The target is a MarR family transcriptional regulator from Pseudomonadota.

Target sequence: MPPKHNPLKLNPLQMKTLVLFQELARHPESSSPLDSGDVFLSQLPHPHGNHFHVGHKVALSKDASGLTNQAVWTVLERKGLIKASFPVAVTLTAAGIAYDTGIADQILHGSDH

Starting minibinder: DSITDSIEALIKKILKQNPDPQKEQSKLIKAITSSSSSSSSSDSDDDALNALTEAWDKVLKSS

Folding the sequences together gives this model.
Amino acid sequence: MPPKHNPLKLNPLQMKTLVLFQELARHPESSSPLDSGDVFLSQLPHPHGNHFHVGHKVALSKDASGLTNQAVWTVLERKGLIKASFPVAVTLTAAGIAYDTGIADQILHGSDH
Amino acid sequence: DSITDSIEALIKKILKQNPDPQKEQSKLIKAITSSSSSSSSSDSDDDALNALTEAWDKVLKSS
């Protein structure tokens, strides 16, 4: 069942990782908007348990394994979606912020769950 | 699939010999991107990197 919202053909782990970056970029506690329209993320999550918080949302730790997978960051950067400083920091480009993975609701859960 | 399975087997062999996974992954990524930029299209690079992404994740989760 191919995703309709994945024109760059990201694999599931790459999409999951981008979703996490996108949510972090929405919160000023973890992000610094740049003049270029990019968003710098300097405080990446370190999951230790079966789930963790991303802003006001919750994600499963199994869906965050891409945060420590340099090949994930490399593909996202080659596709123009991020500028990677693996593993410490990442900057989302305007394209990375706007990319519709089609799976955000599968990855990010409301805290009222 | 067979490309991901081949890369997975290679990763397992490398990690048996060298316990520093992030250093070894960086070497594999450089090998893929260096080789492909000289002789292959960018689509082939992306396929190889996608397979590395999946294989690496499987190996680390299983180890």

Nothing here was measured in the lab; all structures and binding outcomes are computational predictions.

## Step 1: positions 22, 29, 54 and 56

The starting binder served as the first reference and received p.Gln22Leu/p.Ile29Leu/p.Glu54Asp/p.Trp56Asn. Its Gln22 had rested on target Phe86, and its Ile29 on target Gln70, Ala71 and Thr74. Glu54 had only grazed target Asn11 and Pro12, as had Trp56 at target Asn69.

Judged against the reference, the variant's predicted hold on the target was far looser. No reliable binding pose emerged, so there were no new contacts to show which edit was responsible. The reference stayed.

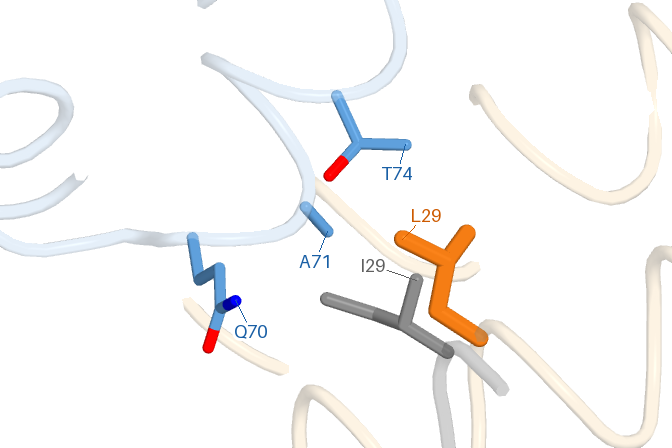
The p.Ile29Leu site, with the old side chain in gray, the new one in orange, and target Gln70, Ala71 and Thr74 in blue. Dashes in these pictures mark polar contacts in a single prediction; the description keeps to bonds found in a majority of the models.

## Step 2: positions 45, 50 and 53

Next came p.Asp45His/p.Asn50Ser/p.Thr53Leu, all on binder helix 3. Asp45 had formed a salt bridge with target Arg78, and Asn50 had hydrogen-bonded to target Asn11 and Gln14. Thr53 had sat against target Leu13 and Val72, with hydrogen bonds to target Gln14 and Asn69.

Predicted binding moved sharply downward, and the edits were dropped. The variant could not be placed with confidence. Leucine may have been too large for position 53, though lost polar contacts could also have contributed.

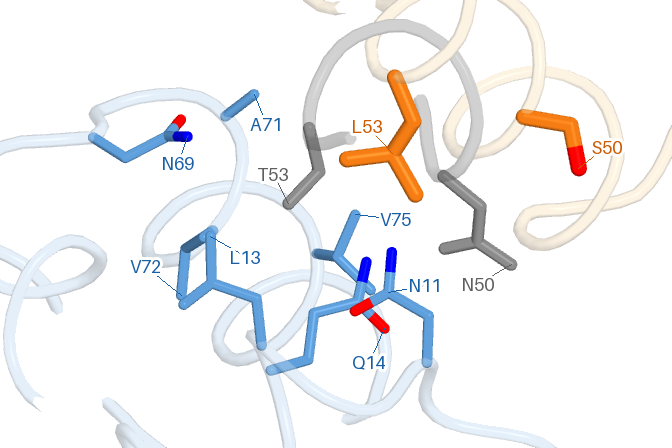
Edits p.Thr53Leu/p.Asn50Ser overlaid on the earlier pose, near target Asn11, Leu13, Gln14 and Val72.

## Step 3: positions 22 and 26

On binder helix 2, p.Gln22Leu/p.Ser26Asn replaced the glutamine lying against target Phe86 and a serine that brushed target Gln70.

The computed effect was a looser hold, so the reference stood. With no dependable pose, the cause remained open. Leu22 had now appeared in two losing variants, but never alone.

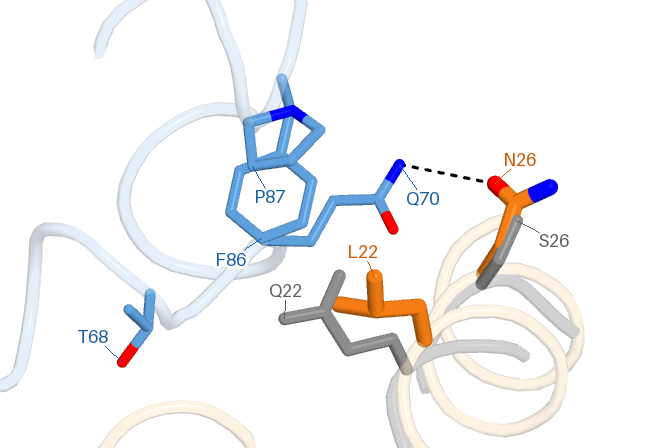
Edits p.Gln22Leu/p.Ser26Asn with target Thr68, Gln70, Phe86 and Pro87.

## Step 4: positions 44, 45 and 53

The edits p.Ser44Leu/p.Asp45Leu/p.Thr53Val made binder helix 3 more hydrophobic. Ser44 had no lasting target contact, Asp45 had paired with target Arg78, and Thr53 had touched target Leu13, Gln14, Asn69 and Val72.

With these edits, the complex was predicted to form more readily, and the variant became the reference.

Val53 gave up the hydrogen bond to target Gln14 but packed against target Ala71 as well as Leu13 and Val72. Valine is about threonine's size, with a methyl in place of the hydroxyl, which plausibly suited this nonpolar patch. Leu45 leaned on target Arg78, a contact that binder Leu49 lost, while Leu44 stayed out of the interface.

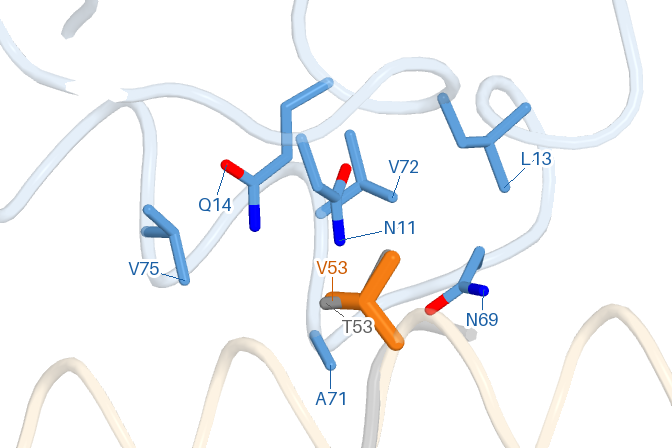
Edit p.Thr53Val among target Leu13, Gln14, Ala71 and Val72.

## Step 5: positions 25, 50 and 52

This step introduced p.Gln25Gly/p.Asn50Thr/p.Leu52Met. Binder Gln25 had hydrogen-bonded to target Asn69 and the backbone of target Gln70. Asn50 had bonded to target Gln14, and Leu52 had covered target Ala71.

Next to the reference, the variant was predicted to bind far worse and was discarded. No trustworthy pose was found. Glycine cannot make glutamine's side-chain hydrogen bonds and tends to destabilize helices, so it was a reasonable suspect, although its effect was not isolated.

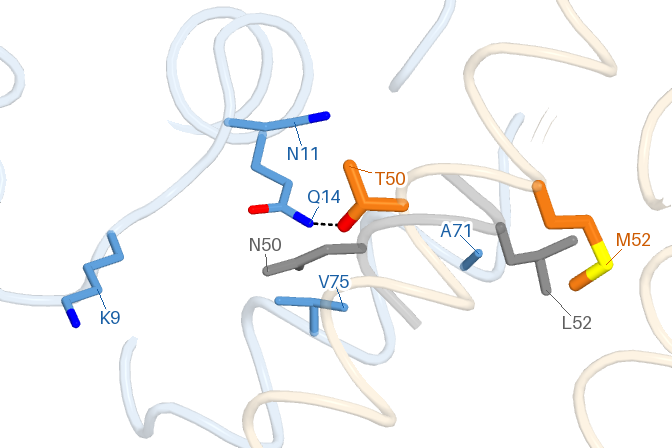
Edits p.Asn50Thr/p.Leu52Met with target Asn11, Gln14, Ala71 and Val75.

## Step 6: positions 6, 45 and 53

Here p.Ser6Ala/p.Leu45Asp/p.Val53Thr changed a serine outside the interface and restored two starting residues. Binder Leu45 had lain along target Arg78, and Val53 against target Leu13, Ala71 and Val72.

The edits compromised predicted affinity and were not kept. Asp45 regained its salt bridge, and binder Ser42 and Leu49 also engaged target Arg78. However, Thr53 did not pack against target Ala71, and binder Lys61 lost its hydrogen bond to target Ser65. The extra contacts at the arginine apparently did not make up for those losses.

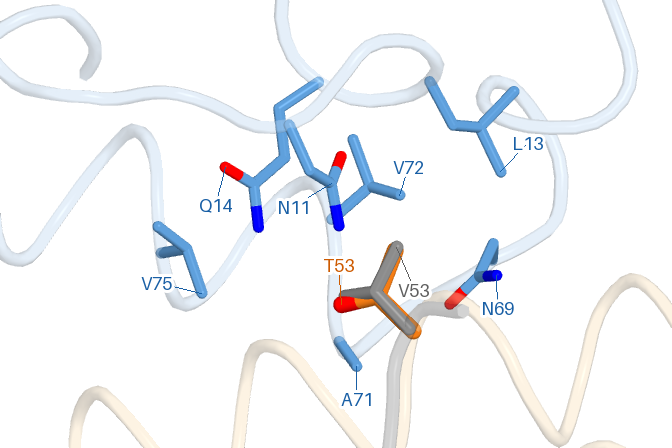
Edit p.Val53Thr beside target Leu13, Asn69, Ala71 and Val72.

## Step 7: positions 46 and 52

The pair p.Asp46Asn/p.Leu52Arg altered the binder aspartate that had formed salt bridges with target Arg78 and Lys79, and the leucine over target Ala71.

Compared with the reference, the modelled hold was far looser, and neither edit was retained. The pose was uncertain. Removing a negative charge beside two basic residues, or bringing a long charged side chain onto a small nonpolar one, could each have been costly.

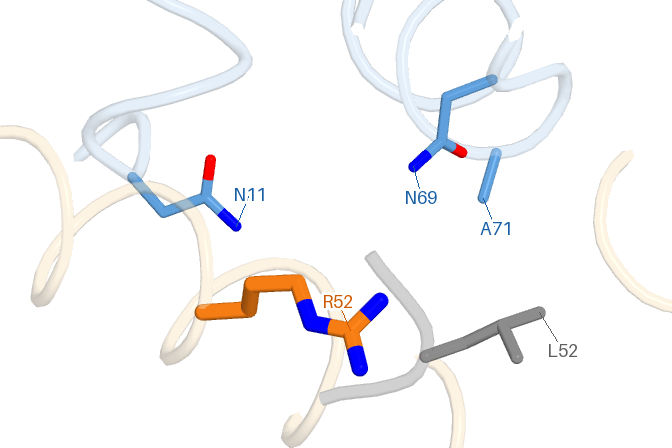
Edit p.Leu52Arg superimposed on the earlier pose, with target Asn11, Asn69 and Ala71.

## Step 8: positions 42, 54 and 60

The edits were p.Ser42Glu/p.Glu54Val/p.Leu60Met. Binder Ser42 had skimmed target Arg78, Glu54 had skimmed target Asn11, and Leu60 had no persistent partner on the target.

Predicted binding moved upward, making this the new reference. Glu42 and Val54 remained marginal contacts, Met60 made none, and binder Lys61 lost its hydrogen bond to target Ser65. The contacts did not explain the gain, though attraction between Glu42 and the target's arginine may have helped.

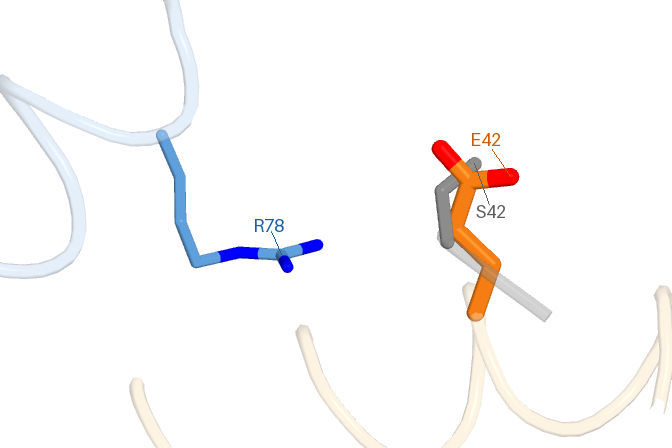
Edit p.Ser42Glu and target Arg78.

## Step 9: positions 42, 53, 57 and 61

This variant carried p.Glu42Gln/p.Val53Ser/p.Asp57Ala/p.Lys61Thr. Binder Glu42 had just reached target Arg78, and Val53 had occupied the target's Leu13, Ala71 and Val72 patch. Asp57 had touched target Leu13 and hydrogen-bonded to target Ser65, while Lys61 had bonded to the backbone of target Lys62.

The predicted result was a looser hold, leaving the reference in place.

Gln42 gained a hydrogen bond to target Arg78, as did Ser53 to target Asn11, but the serine no longer packed against target Leu13 or Val72. Ala57 made only glancing contact, Thr61 had no steady partner, and binder Gln25 lost its bond to target Asn69. The shorter side chains probably surrendered more than the new bonds returned.

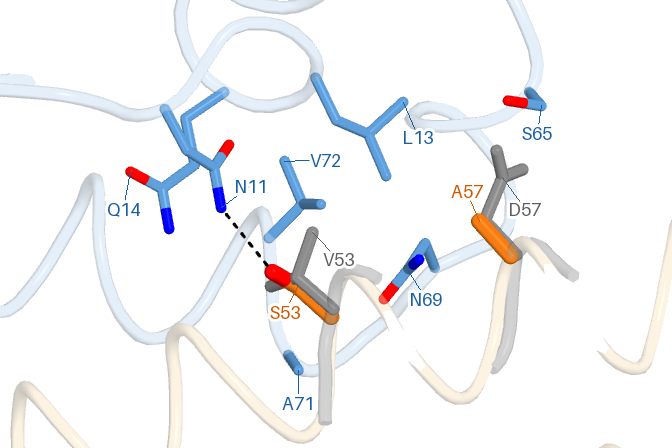
Edits p.Val53Ser/p.Asp57Ala with target Asn11, Leu13, Ser65, Asn69 and Val72.

## Step 10: positions 25 and 61

With p.Gln25Met/p.Lys61Leu, two polar binder residues became nonpolar. Gln25 had both packed against and hydrogen-bonded to target Asn69 and Gln70, and Lys61 had reached the backbone of target Lys62.

After these edits, the complex was expected to form less readily, and they were set aside. Met25 scarcely met target Gln70, and Leu61 lost steady contact. Binder Gln22, Ser26 and Trp56 picked up target Thr68, Gln70 and Asn69, respectively. The likely problem was that neither new side chain could donate a hydrogen bond.

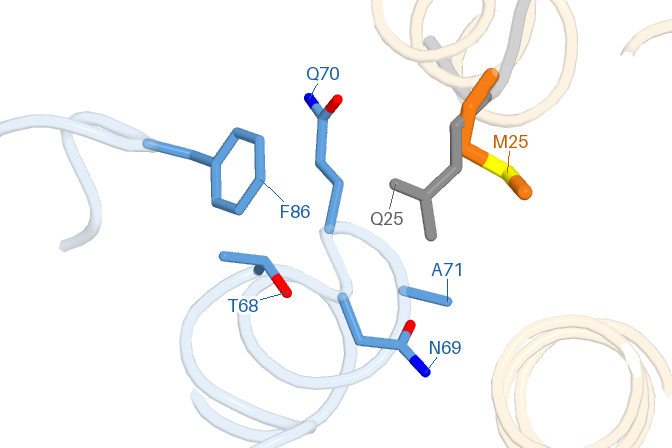
Edit p.Gln25Met near target Thr68, Asn69 and Gln70.

## Step 11: positions 45 and 53

Now p.Leu45Asp/p.Val53Thr was tried with no third edit. Binder Leu45 had rested on target Arg78. Val53 had contacted target Leu13, Ala71 and Val72, with a backbone hydrogen bond to target Asn69.

Beside the reference, this variant bound worse in the prediction and was dropped. Asp45 hardly touched target Arg78, although binder Leu49 regained that contact, and Thr53 again lacked the packing on target Ala71. This supported the binder's Leu45 and Val53 as a pair, without separating their contributions.

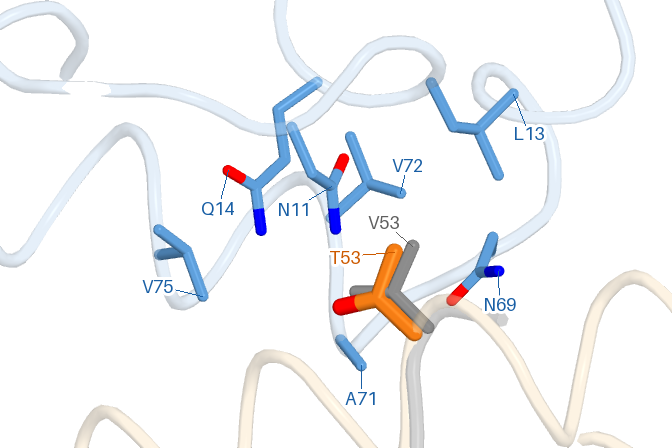
Edit p.Val53Thr with target Leu13, Gln14, Ala71 and Val72.

## Step 12: positions 22, 29, 53 and 57

The set p.Gln22Phe/p.Ile29Leu/p.Val53His/p.Asp57Tyr spanned binder helices 2 and 3. Gln22 had brushed target Gln70, Phe86 and Pro87, and Ile29 had lain on target Gln70, Ala71 and Thr74. Val53 had filled the target's nonpolar patch, while Asp57 had engaged target Leu13 and Ser65.

These edits severely reduced predicted affinity, so the reference was unchanged. No convincing pose resulted. Rings at positions 53 and 57 may have crowded the surface around target Leu13.

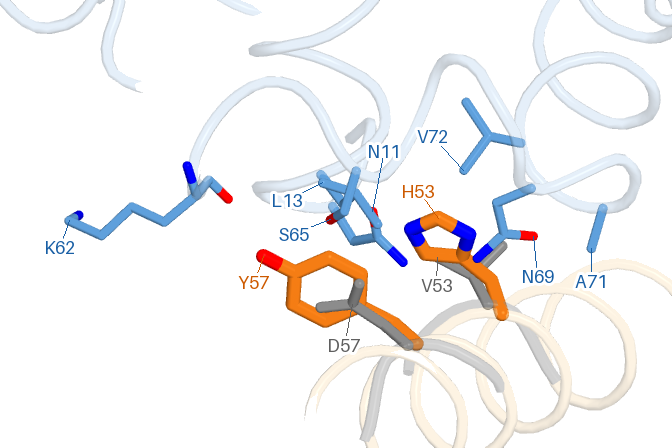
Edits p.Val53His/p.Asp57Tyr laid onto the earlier pose, with target Leu13, Ser65, Asn69 and Val72.

## Step 13: positions 22, 25, 49 and 53

Next was p.Gln22Ile/p.Gln25Trp/p.Leu49His/p.Val53Tyr. Binder Gln22 had made only light contact around target Phe86, and Gln25 had bonded to target Asn69 and Gln70. Leu49 had covered target Thr74 and Val75, with Val53 on target Leu13, Ala71 and Val72.

Relative to the reference, the computed hold was much looser, and nothing was carried forward. The binder had no reliable placement. Aromatic rings plausibly fitted poorly where slimmer side chains had lain close to the target.

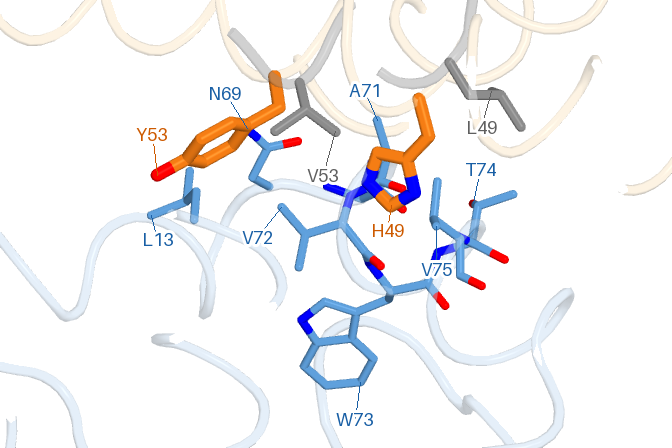
Edits p.Val53Tyr/p.Leu49His overlaid on the earlier pose, with target Leu13, Ala71, Val72, Thr74 and Val75.

## Step 14: positions 2, 6, 14 and 24

The edits p.Ser2Lys/p.Ser6Ala/p.Ile14Ala/p.Glu24Gln fell on binder helices 1 and 2, at residues with no sustained target contact.

The direction of predicted binding was upward, and the variant took over as the reference. The new residues also stayed off the target. Elsewhere, binder Trp56 settled on target Asn69, and binder Gln25 traded its hydrogen bond to that residue for one to the backbone of target Thr68. An indirect effect through helix packing or charge was possible, but no single edit could be credited.

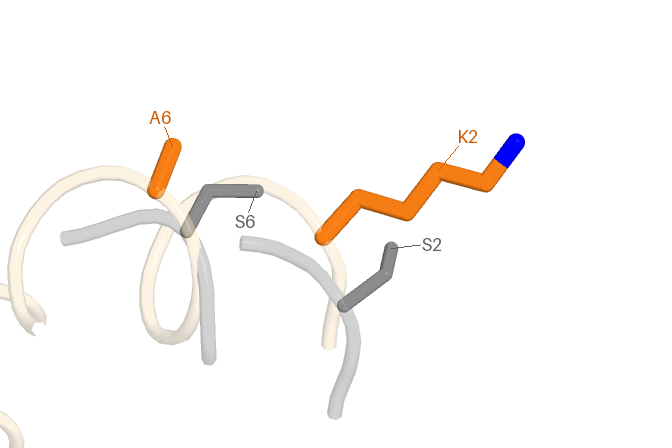
Edits p.Ser2Lys/p.Ser6Ala, with no target residue near enough to draw.

## Step 15: positions 29, 50, 52 and 53

This step applied p.Ile29Ser/p.Asn50Gln/p.Leu52Arg/p.Val53Ser. Binder Ile29, Leu52 and Val53 had converged on target Ala71, and Asn50 had hydrogen-bonded to target Gln14.

The modelled effect was a far looser hold, and the variant was rejected. Its pose could not be trusted, but surrounding the target's alanine with polar side chains probably dismantled the hydrophobic centre of the interface.

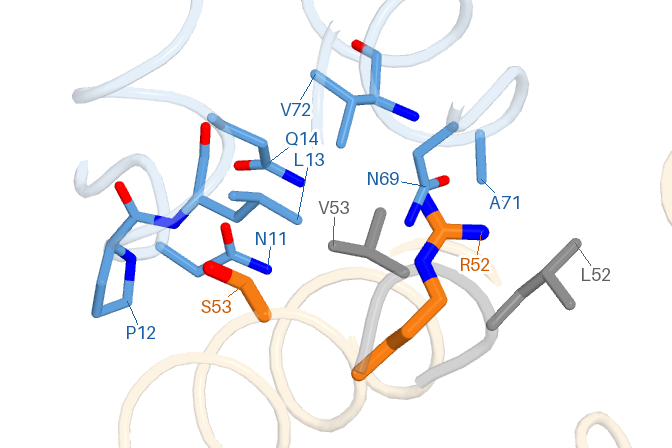
Edits p.Leu52Arg/p.Val53Ser placed on the earlier pose, with target Asn11, Leu13, Ala71 and Val72.

## Step 16: positions 22, 52 and 54

The combination was p.Gln22Phe/p.Leu52His/p.Val54Asn. Binder Gln22 had sat against target Pro87 and Leu52 against target Ala71, while Val54 had grazed target Asn11.

Upon these edits, the complex was predicted to form far less readily, so the reference remained.

Phe22 spread over target Thr68, Phe86 and Pro87, and binder Ser26 gained a backbone hydrogen bond to target Gln70. Asn54 stayed marginal. However, His52 hardly reached target Ala71, binder Trp56 left target Asn69, and binder Lys61 lost its bond to target Lys62. More contact at the rim seemingly could not offset poorer seating of helix 3.

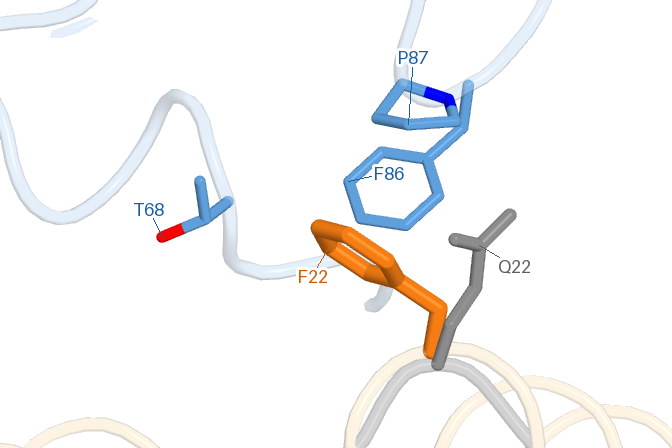
Edit p.Gln22Phe with target Thr68, Phe86 and Pro87.

## Step 17: positions 1 and 33

The pair p.Asp1Ser/p.Thr33Glu changed the binder's first residue and one in helix 2. Neither had a steady target contact in the reference.

Next to that design, the variant was predicted to bind better, and it became the reference. Ser1 stayed clear of the target, and Glu33 only brushed target Thr74, so direct contacts offered little explanation. An added negative charge on the side facing target Arg78 might have contributed.

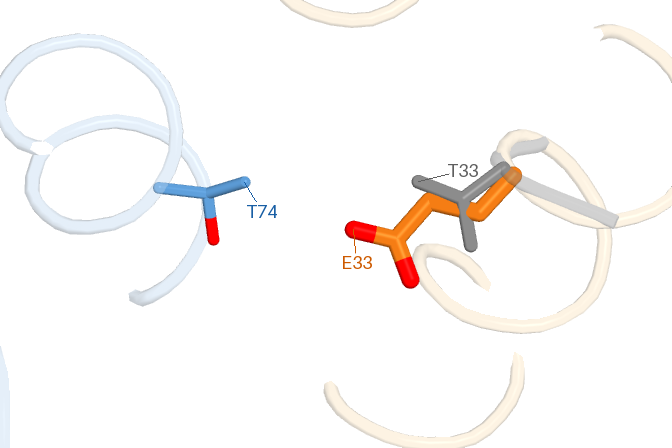
Edit p.Thr33Glu beside target Thr74.

## Step 18: positions 29, 45 and 46

The edits were p.Ile29Ala/p.Leu45Gly/p.Asp46Pro. Binder Ile29 had packed against target Gln70 and Ala71, Leu45 had leaned on target Arg78, and Asp46 had paired with target Arg78 and Lys79.

They greatly compromised predicted affinity and were not adopted. No credible pose was obtained. Reduced packing and the missing charge were likely causes, and adjacent glycine and proline may also have disrupted helix 3.

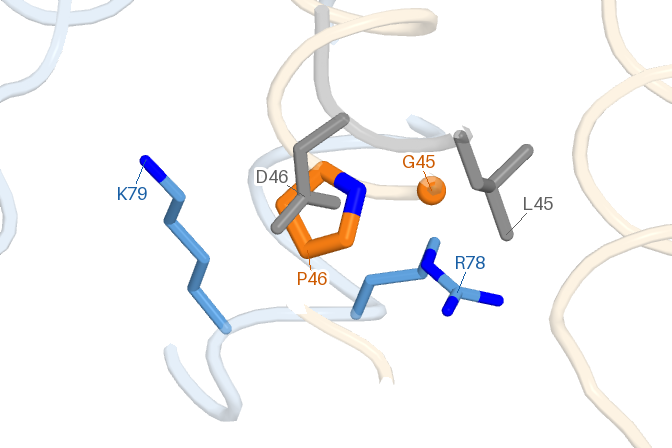
Edits p.Asp46Pro/p.Leu45Gly with target Arg78 and Lys79.

## The overall design and its lessons

The best design came from step 17 and also carried the edits of steps 4, 8 and 14. It was predicted to bind far better than the start, with a confidently modelled interface.

Final sequence: SKITDAIEALIKKALKQNPDPQKQQSKLIKAIESSSSSSSSEDLLDDALNALVVAWDKVMKSS

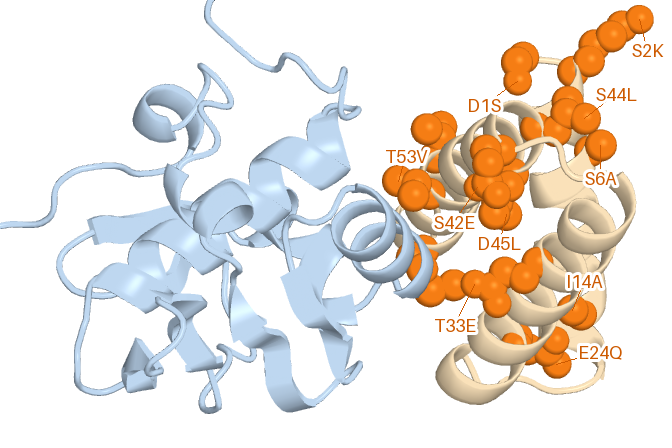
The whole final complex, with the target in pale blue, the binder in pale orange and side chains that differ from the start as orange spheres.

Because edits always came in groups, preferences at single positions are inferences. The predictions favored an aliphatic centre, with binder Ile29, Leu52 and Val53 around target Ala71, and binder Leu49 on target Thr74 and Val75. Position 53, which also met target Leu13 and Val72, appeared to need a small nonpolar side chain: valine fared best, ahead of variants with polar or larger residues.

At the target's basic Arg78 and Lys79, the favored arrangement combined charge with packing. Binder Asp46 formed salt bridges with both, Glu42 paired with the arginine in the final model, and Leu45 lay against it. Elsewhere the predictions favored hydrogen-bonding side chains: binder Gln25 for the backbone of target Thr68 and Gln70, binder Asn50 for target Gln14, and binder Asp57 and Lys61 around target Ser65 and Lys62. Binder Gln22 and Trp56 added packing on target Pro87 and Asn69, respectively.

The predictions argued against putting charged, polar or bulky aromatic residues in the centre, removing the acid at position 46, stripping the surrounding hydrogen bonds, or placing glycine or proline in the contacting helices.